The starting design is a nanobody modelled against an Escherichia tail fiber assembly protein. It sits mainly on its CDR2 loop, with CDR1, CDR3 and one framework residue touching the target as well. Structures and effects on binding all come from computation, not measurement. Numbering runs sequentially along each chain, without an antibody scheme.

Target sequence: MMKYLYVNNLAYPYELQSLYVEKGEWPEEKGVDIDEVIFREYFYDTPPEGKYRCVGEDGLPAWADIPPPTREEQIASAETKKQQLINQANEYINSKQWPGKAAIGRL

Starting nanobody: DVQLVESGGGVVQPGGSLRLSCVASGYISSIYEMGWYRQAPGKEREKVAHIYNRFLTLYADSAKGRFTISRDESKNTVYLQMNSLRPEDTAAYYCRATSAYRGLAYWGQGTLVTVSS

Predicted starting complex, target first:
Amino acid sequence: MMKYLYVNNLAYPYELQSLYVEKGEWPEEKGVDIDEVIFREYFYDTPPEGKYRCVGEDGLPAWADIPPPTREEQIASAETKKQQLINQANEYINSKQWPGKAAIGRL
Amino acid sequence: DVQLVESGGGVVQPGGSLRLSCVASGYISSIYEMGWYRQAPGKEREKVAHIYNRFLTLYADSAKGRFTISRDESKNTVYLQMNSLRPEDTAAYYCRATSAYRGLAYWGQGTLVTVSS
Repeated sequence: MMKYLYVNNLAYPYELQSLYVEKGEWPEEKGVDIDEVIFREYFYDTPPEGKYRCVGEDGLPAWADIPPPTREEQIASAETKKQQLINQANEYINSKQWPGKAAIGRL
Repeated sequence: DVQLVESGGGVVQPGGSLRLSCVASGYISSIYEMGWYRQAPGKEREKVAHIYNRFLTLYADSAKGRFTISRDESKNTVYLQMNSLRPEDTAAYYCRATSAYRGLAYWGQGTLVTVSS
């Protein structure tokens, strides 16, 4: 049973078609119908390691390899991770305040 | 990028209710999915509920009939209404958003839900 229209790497449930039409968001492109099994694999379940969903040559969902990050992406990711570790360390330090420090000015 | 801030966790008795909120901010135009995961101590993180492609709500079996996910598009906020709570619902609850770009995921820091008598 075909429950979804697949267009531009998104699935549109036929059960909710009237909502999308009301908002002007039901796709006008031809697309491909997909069933619940395909929807679960590509849209609900976790993608296979190192893969992301793309539009295959047959117009159905397919898995593609995630390309290696660019140097700019690597730097940005490292800076984000660094800041997360700093935030975690600060939260730990603040949670370990002794009574004297707390009495001085926080509570 | 995208920031997610959860709120609404707390301690409740069995049979009680809580409403979780997740506010999204930043570069949110490519987000096609938002929802909730949870992780109990010693367990793997698991899906609870999410909204995909604006209107499609999807629930894990453990949440069906007790939890309701909803969205306020004007506030970029997703809610999880949790009713008939049980001790096994005790977990850290995390908001997750998924971008159309390579399926990049964004996570909130989590909000703790404790269900105990």

The binder's Tyr52 and Asn53 hydrogen bond to the backbone of target Ala11. Binder Phe55 and Leu56 cover a largely nonpolar patch around target Leu16, Leu19 and Tyr20, while binder Lys47, His50 and Leu58 gather at target Tyr44. Salt bridges join binder Arg54 to target Glu25 and binder Arg102 to target Glu73. Each trial changes the current lead, initially this design, and is compared with it.

Trial 1 changes tyrosine 32 to phenylalanine, histidine 50 to tyrosine and phenylalanine 55 to glutamate. Predicted affinity is greatly reduced, and the variant has no reliable placement. The original residues touch target Leu10, Tyr44 and the Leu19, Tyr20 and Lys23 patch, respectively. Glu55 would put a charge against nonpolar surface and near target Glu25, a plausible cause, though the other changes may contribute.

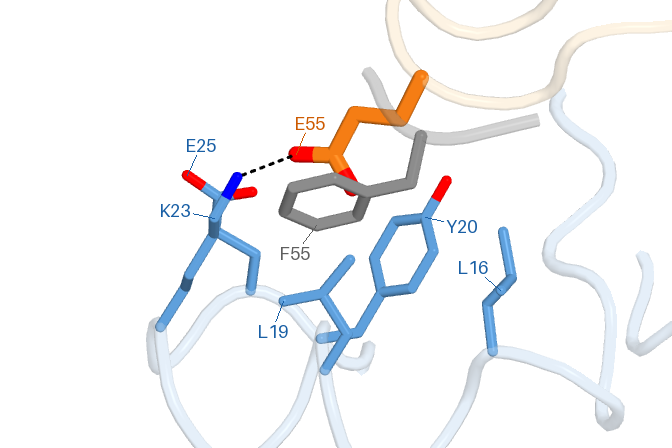
Phenylalanine 55 to glutamate near target Leu19, Tyr20, Lys23 and Glu25, with the old side chain gray, the new one orange and target residues blue. The close-ups each come from a single predicted structure, whose polar contacts are dashed; the discussion ignores those that don't recur across predictions.

Trial 2 changes tyrosine 52 to phenylalanine, arginine 54 to valine and leucine 58 to glutamine. The modelled interaction loses much of its strength, and its geometry is uncertain. Phenylalanine lacks the hydroxyl for bonding to target Ala11, valine cannot pair with target Glu25, and glutamine brings a polar group to where leucine lies against target Phe39 and Tyr44. Any of these could matter.

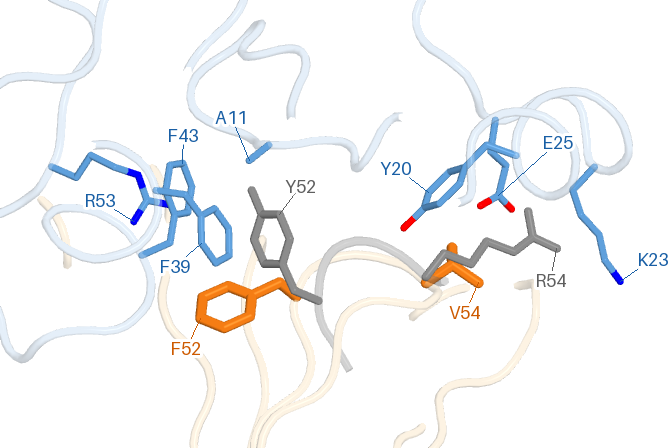
Tyrosine 52 to phenylalanine and arginine 54 to valine, with target Ala11, Glu25, Phe39 and Phe43.

Trial 3 changes isoleucine 28 to threonine, serine 99 to proline and tyrosine 101 to phenylalanine. Predicted recognition of the target is poorer than in the current lead. Positions 28 and 99 make no lasting contact before or after, and position 101 merely goes from grazing target Glu73 to grazing target Tyr52. The contacts do not explain the loss.

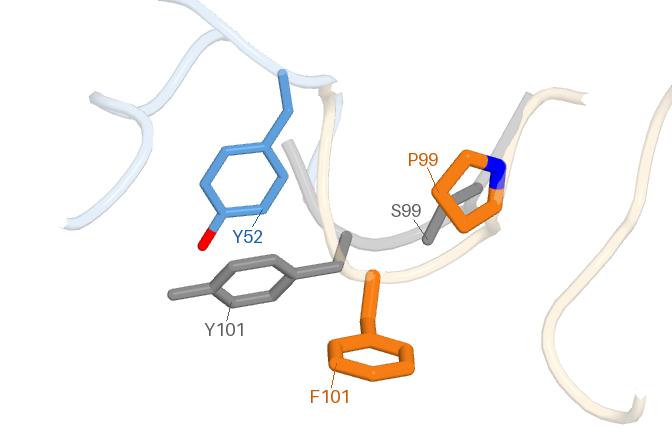
Tyrosine 101 to phenylalanine and serine 99 to proline, with target Tyr52 and the old binder overlaid on the new pose.

Trial 4 changes arginine 54 to tyrosine, phenylalanine 55 to isoleucine and tyrosine 59 to glycine. The set is predicted to be strongly affinity-reducing, with no dependable model of the complex. It removes the charge that pairs with target Glu25 and the ring that covers target Leu19 and Tyr20. Binder Tyr59 only brushes target Tyr44, but glycine there might loosen the end of CDR2.

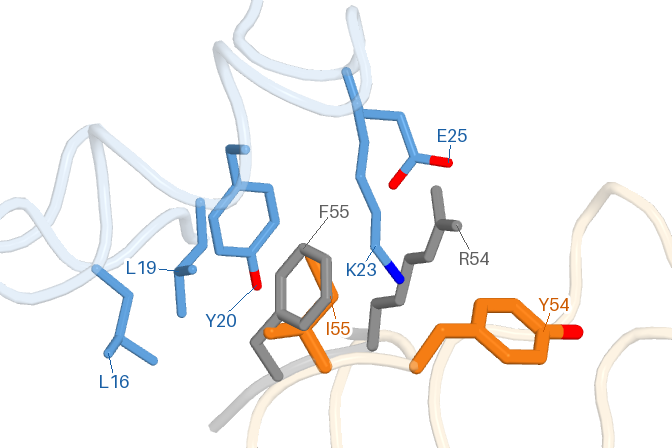
Phenylalanine 55 to isoleucine and arginine 54 to tyrosine, beside target Leu19, Tyr20, Lys23 and Glu25.

Trial 5 changes leucine 56 to valine and arginine 102 to leucine. Computed affinity falls sharply. Leu56 spans target Pro13, Leu16 and Phe39, whereas the shorter valine reaches only Pro13. Position 102 gives up target Pro67 and the Glu73 salt bridge for contact with target Tyr52, and binder Phe55 loses target Lys23. Thinner packing in both loops probably contributes.

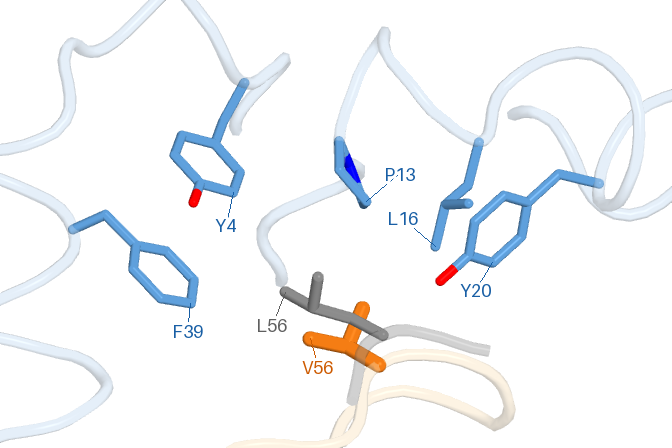
Leucine 56 to valine, with target Pro13, Leu16 and Phe39.

Trial 6 changes asparagine 53 to leucine, arginine 54 to lysine and arginine 102 to tyrosine. The modelled interaction gains strength, and this variant becomes the current lead. The binder shifts, and Leu53 trades the hydrogen bond to target Ala11 for contact with target Leu10, still touching target Tyr12 and bonding to target Tyr20 through its backbone. Lys54 keeps the Glu25 salt bridge without arginine's close approach to the target's positive Lys23. Tyr102 lies against target Tyr52 and Pro67, giving up the Glu73 salt bridge. More nonpolar contact and less repulsion could both help, but no change is isolated.

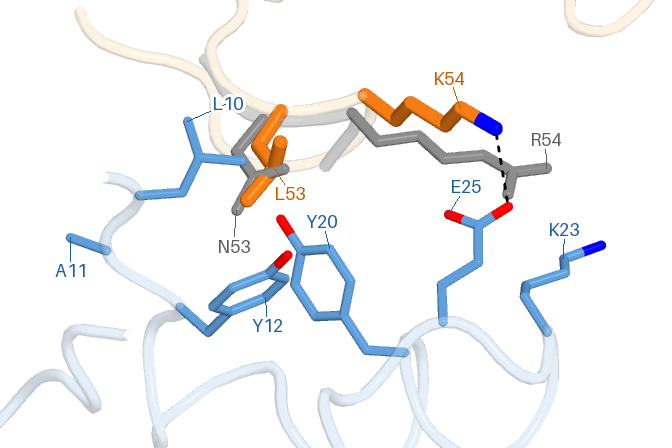
Asparagine 53 to leucine and arginine 54 to lysine, with target Leu10, Tyr12, Tyr20, Lys23 and Glu25.

Trial 7 changes phenylalanine 55 to tryptophan and tyrosine 102 to isoleucine. Recognition is predicted to be poorer than in the current lead. Tryptophan touches the same target residues as phenylalanine, but the binder moves and its Leu56 loses target Phe39. Ile102 keeps target Tyr52 yet misses Pro67, as Leu102 does in trial 5, suggesting that this position needs a longer reach.

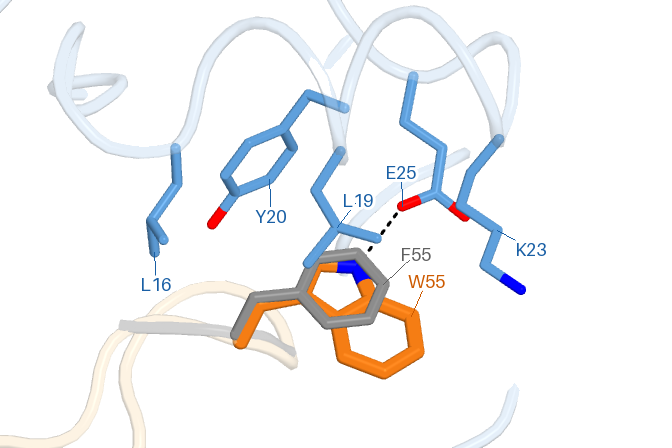
Phenylalanine 55 to tryptophan near target Leu19, Tyr20 and Lys23, with the old binder overlaid on the new pose.

Trial 8 changes leucine 53 to methionine and leucine 56 to alanine. The pair is predicted to be strongly affinity-reducing and yields no trustworthy pose. Methionine is a more flexible substitute against target Leu10, Tyr12 and Tyr20. Alanine is probably too short to span target Pro13, Leu16 and Phe39, in keeping with the contacts valine loses there.

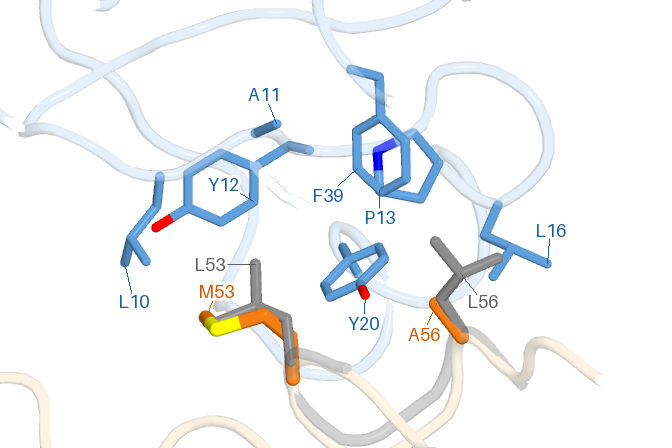
Leucine 53 to methionine and leucine 56 to alanine, overlaid on the earlier pose, with target Tyr12, Pro13, Leu16, Tyr20 and Phe39.

Trial 9 changes tyrosine 52 to phenylalanine, leucine 53 to glycine and lysine 54 to leucine. Predicted affinity drops steeply, and the binder sits differently. Phe52 keeps target Phe39 and Phe43 and adds Tyr44, but loses Ala11 and its hydrogen bond. Gly53 makes no stable contact, and Leu54 only skims target Lys23 and Glu25. With the salt bridge gone too, CDR2 seems to lack the polar links that position it.

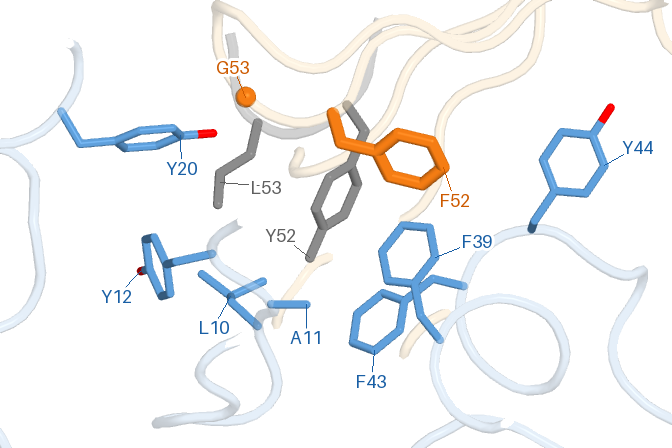
Tyrosine 52 to phenylalanine and leucine 53 to glycine, with target Ala11, Tyr12, Tyr20, Phe39, Phe43 and Tyr44.

Trial 10 changes tyrosine 32 to asparagine and tyrosine 52 to valine. The computed interaction is far weaker, with no convincing placement. In the current lead, binder Tyr32 rests on target Leu10 and hydrogen bonds to target Arg53, while binder Tyr52 joins target Ala11, Phe39 and Phe43. Both replacements are much smaller and probably cannot bridge those distances.

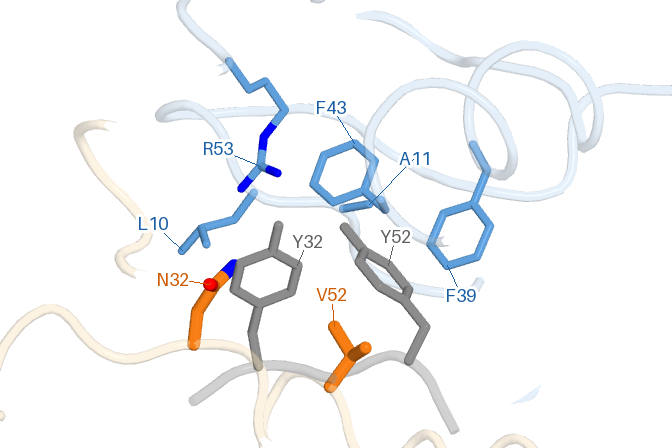
Tyrosine 52 to valine and tyrosine 32 to asparagine, with target Leu10, Ala11, Phe39, Phe43 and Arg53.

Trial 11 changes tyrosine 52 to tryptophan and leucine 53 to methionine. Predicted recognition is much poorer, and the pose is unresolved. Tryptophan stays aromatic, but may fit badly between target Ala11, Phe39 and Phe43. Methionine again replaces the leucine against target Tyr12 and Tyr20, so the two effects cannot be separated.

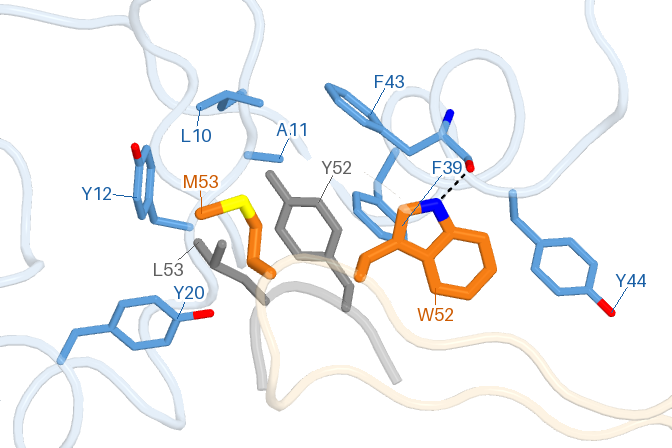
Tyrosine 52 to tryptophan and leucine 53 to methionine, with target Ala11, Tyr12, Tyr20, Phe39 and Phe43.

Trial 12 changes phenylalanine 55 to tyrosine and leucine 104 to arginine. The pair is predicted to be affinity-enhancing and is carried into the current lead. Tyr55 keeps a ring on target Leu19 and Tyr20 and adds a hydrogen bond to target Glu25. As the binder shifts, position 55 loses target Lys23 and binder Leu56 loses target Phe39. Position 104 has no persistent contact either way, so the new hydroxyl is the likelier explanation, though it is not tested alone.

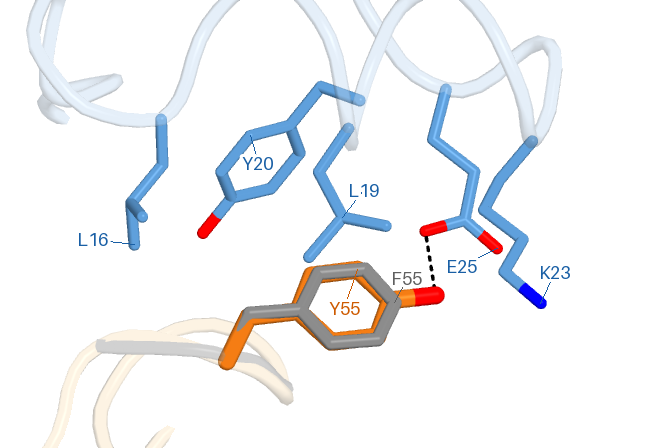
Phenylalanine 55 to tyrosine near target Leu19, Tyr20 and Glu25, with the old binder overlaid on the new pose.

Trial 13 changes glutamate 33 to leucine and glycine 103 to methionine. Predicted affinity improves, and both changes join the current lead. Gly103 scarcely reaches target Tyr52, whereas methionine settles against target Pro47, Tyr52, Arg53 and Trp63, a surface suited to a long, flexible, nonpolar side chain. Position 33 only brushes target Phe43 before and after, and binder Lys47 loses its hydrogen bond to the backbone of target Tyr44. The contacts point to methionine, although removing the glutamate's charge could also help.

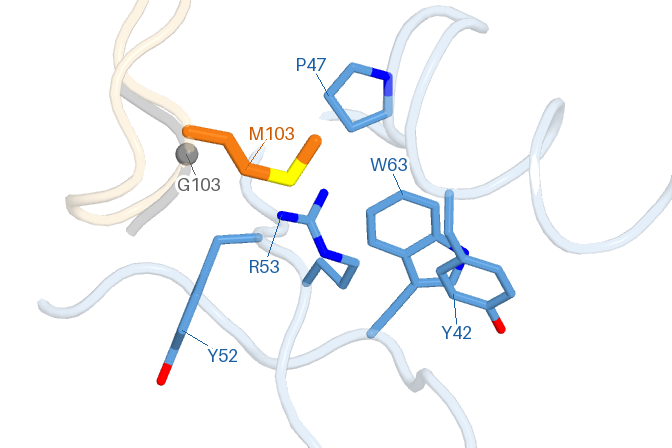
Glycine 103 to methionine, with target Pro47, Tyr52, Arg53 and Trp63.

Trial 14 changes tyrosine 32 to leucine, tyrosine 52 to aspartate and tyrosine 55 to tryptophan. The modelled interaction loses a great deal of strength, and no pose is credible. The changes remove three hydroxyls, whose partners are target Arg53, Ala11 and Glu25, respectively. Aspartate also brings a charge toward target Phe39 and Phe43, where burying it would probably be costly.

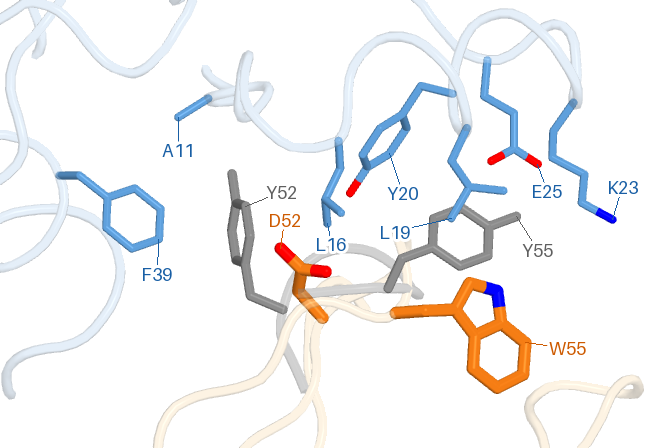
Tyrosine 55 to tryptophan and tyrosine 52 to aspartate, overlaid on the earlier pose, with target Ala11, Tyr20, Glu25 and Phe39.

Trial 15 changes tyrosine 52 to serine and leucine 53 to isoleucine. Computed recognition is far poorer, and the binder's placement is uncertain. Serine keeps a hydroxyl but lacks the ring that carries it to target Ala11 and covers target Phe39 and Phe43. Isoleucine branches closer to the backbone than leucine, which might disturb the backbone hydrogen bond to target Tyr20.

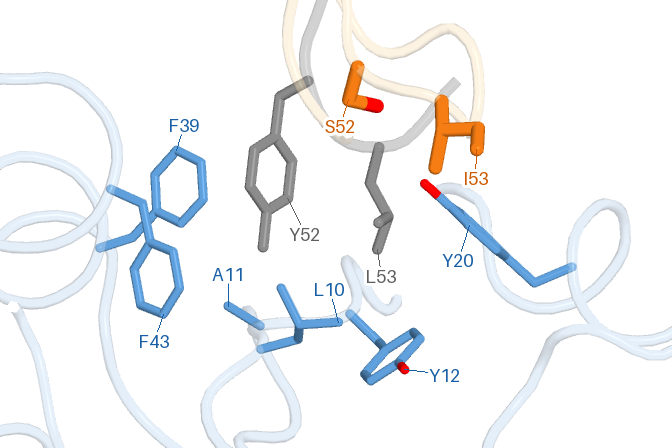
Tyrosine 52 to serine and leucine 53 to isoleucine, overlaid on the earlier pose, with target Ala11, Tyr20, Phe39 and Phe43.

Trial 16 changes tyrosine 52 to histidine and leucine 58 to phenylalanine. The pair is predicted to be strongly affinity-reducing. His52 still bonds to target Ala11 and touches target Phe39 and Phe43, and Phe58 keeps target Phe39 and Tyr44. However, position 52 no longer packs against Ala11, and binder Leu53 loses its backbone bond to target Tyr20. CDR2 may fit less well, but these modest differences only partly explain so large a drop.

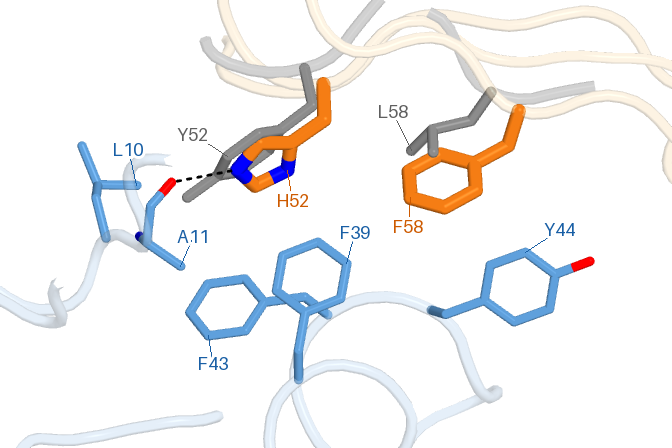
Tyrosine 52 to histidine and leucine 58 to phenylalanine, with target Ala11, Phe39, Phe43 and Tyr44.

The best design overall comes from trial 13 and differs from the start by Leu33, Leu53, Lys54, Tyr55, Tyr102, Met103 and Arg104. It is predicted to bind far better than the start, with a confidently modelled interface in which binder Leu56 again touches target Phe39.

Final nanobody: DVQLVESGGGVVQPGGSLRLSCVASGYISSIYLMGWYRQAPGKEREKVAHIYLKYLTLYADSAKGRFTISRDESKNTVYLQMNSLRPEDTAAYYCRATSAYYMRAYWGQGTLVTVSS

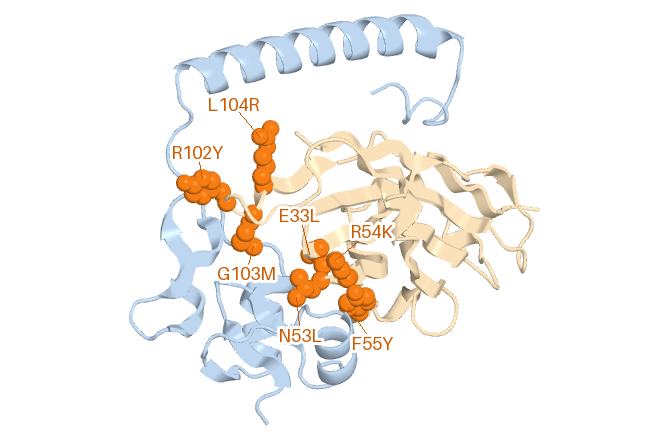
The final complex, with the target pale blue, the binder pale orange and side chains that differ from the start as orange spheres.

The predictions favor an interface carried by CDR2, though every trial combines changes, so single-position preferences are inferences. Binder position 52 suits tyrosine, with its ring against target Phe39 and Phe43 and its hydroxyl at the Ala11 backbone. Every variant replacing it fares far worse. Leucines suit position 53 against target Tyr12 and Tyr20, position 56 across target Pro13, Leu16 and Phe39, and position 58 against target Phe39 and Tyr44. Target Glu25 is best met by lysine at 54 and tyrosine at 55, whose ring also covers target Leu19 and Tyr20.

Around this core, the predictions favor keeping binder Tyr32 at target Leu10 and Arg53, a tyrosine at 102 to span target Tyr52 and Pro67, and a long nonpolar residue such as methionine at 103 to reach target Pro47 and Trp63. They argue against shortening position 56, removing the positive charge at 54, placing acidic residues at 52 or 55, and enlarging either of those rings to tryptophan.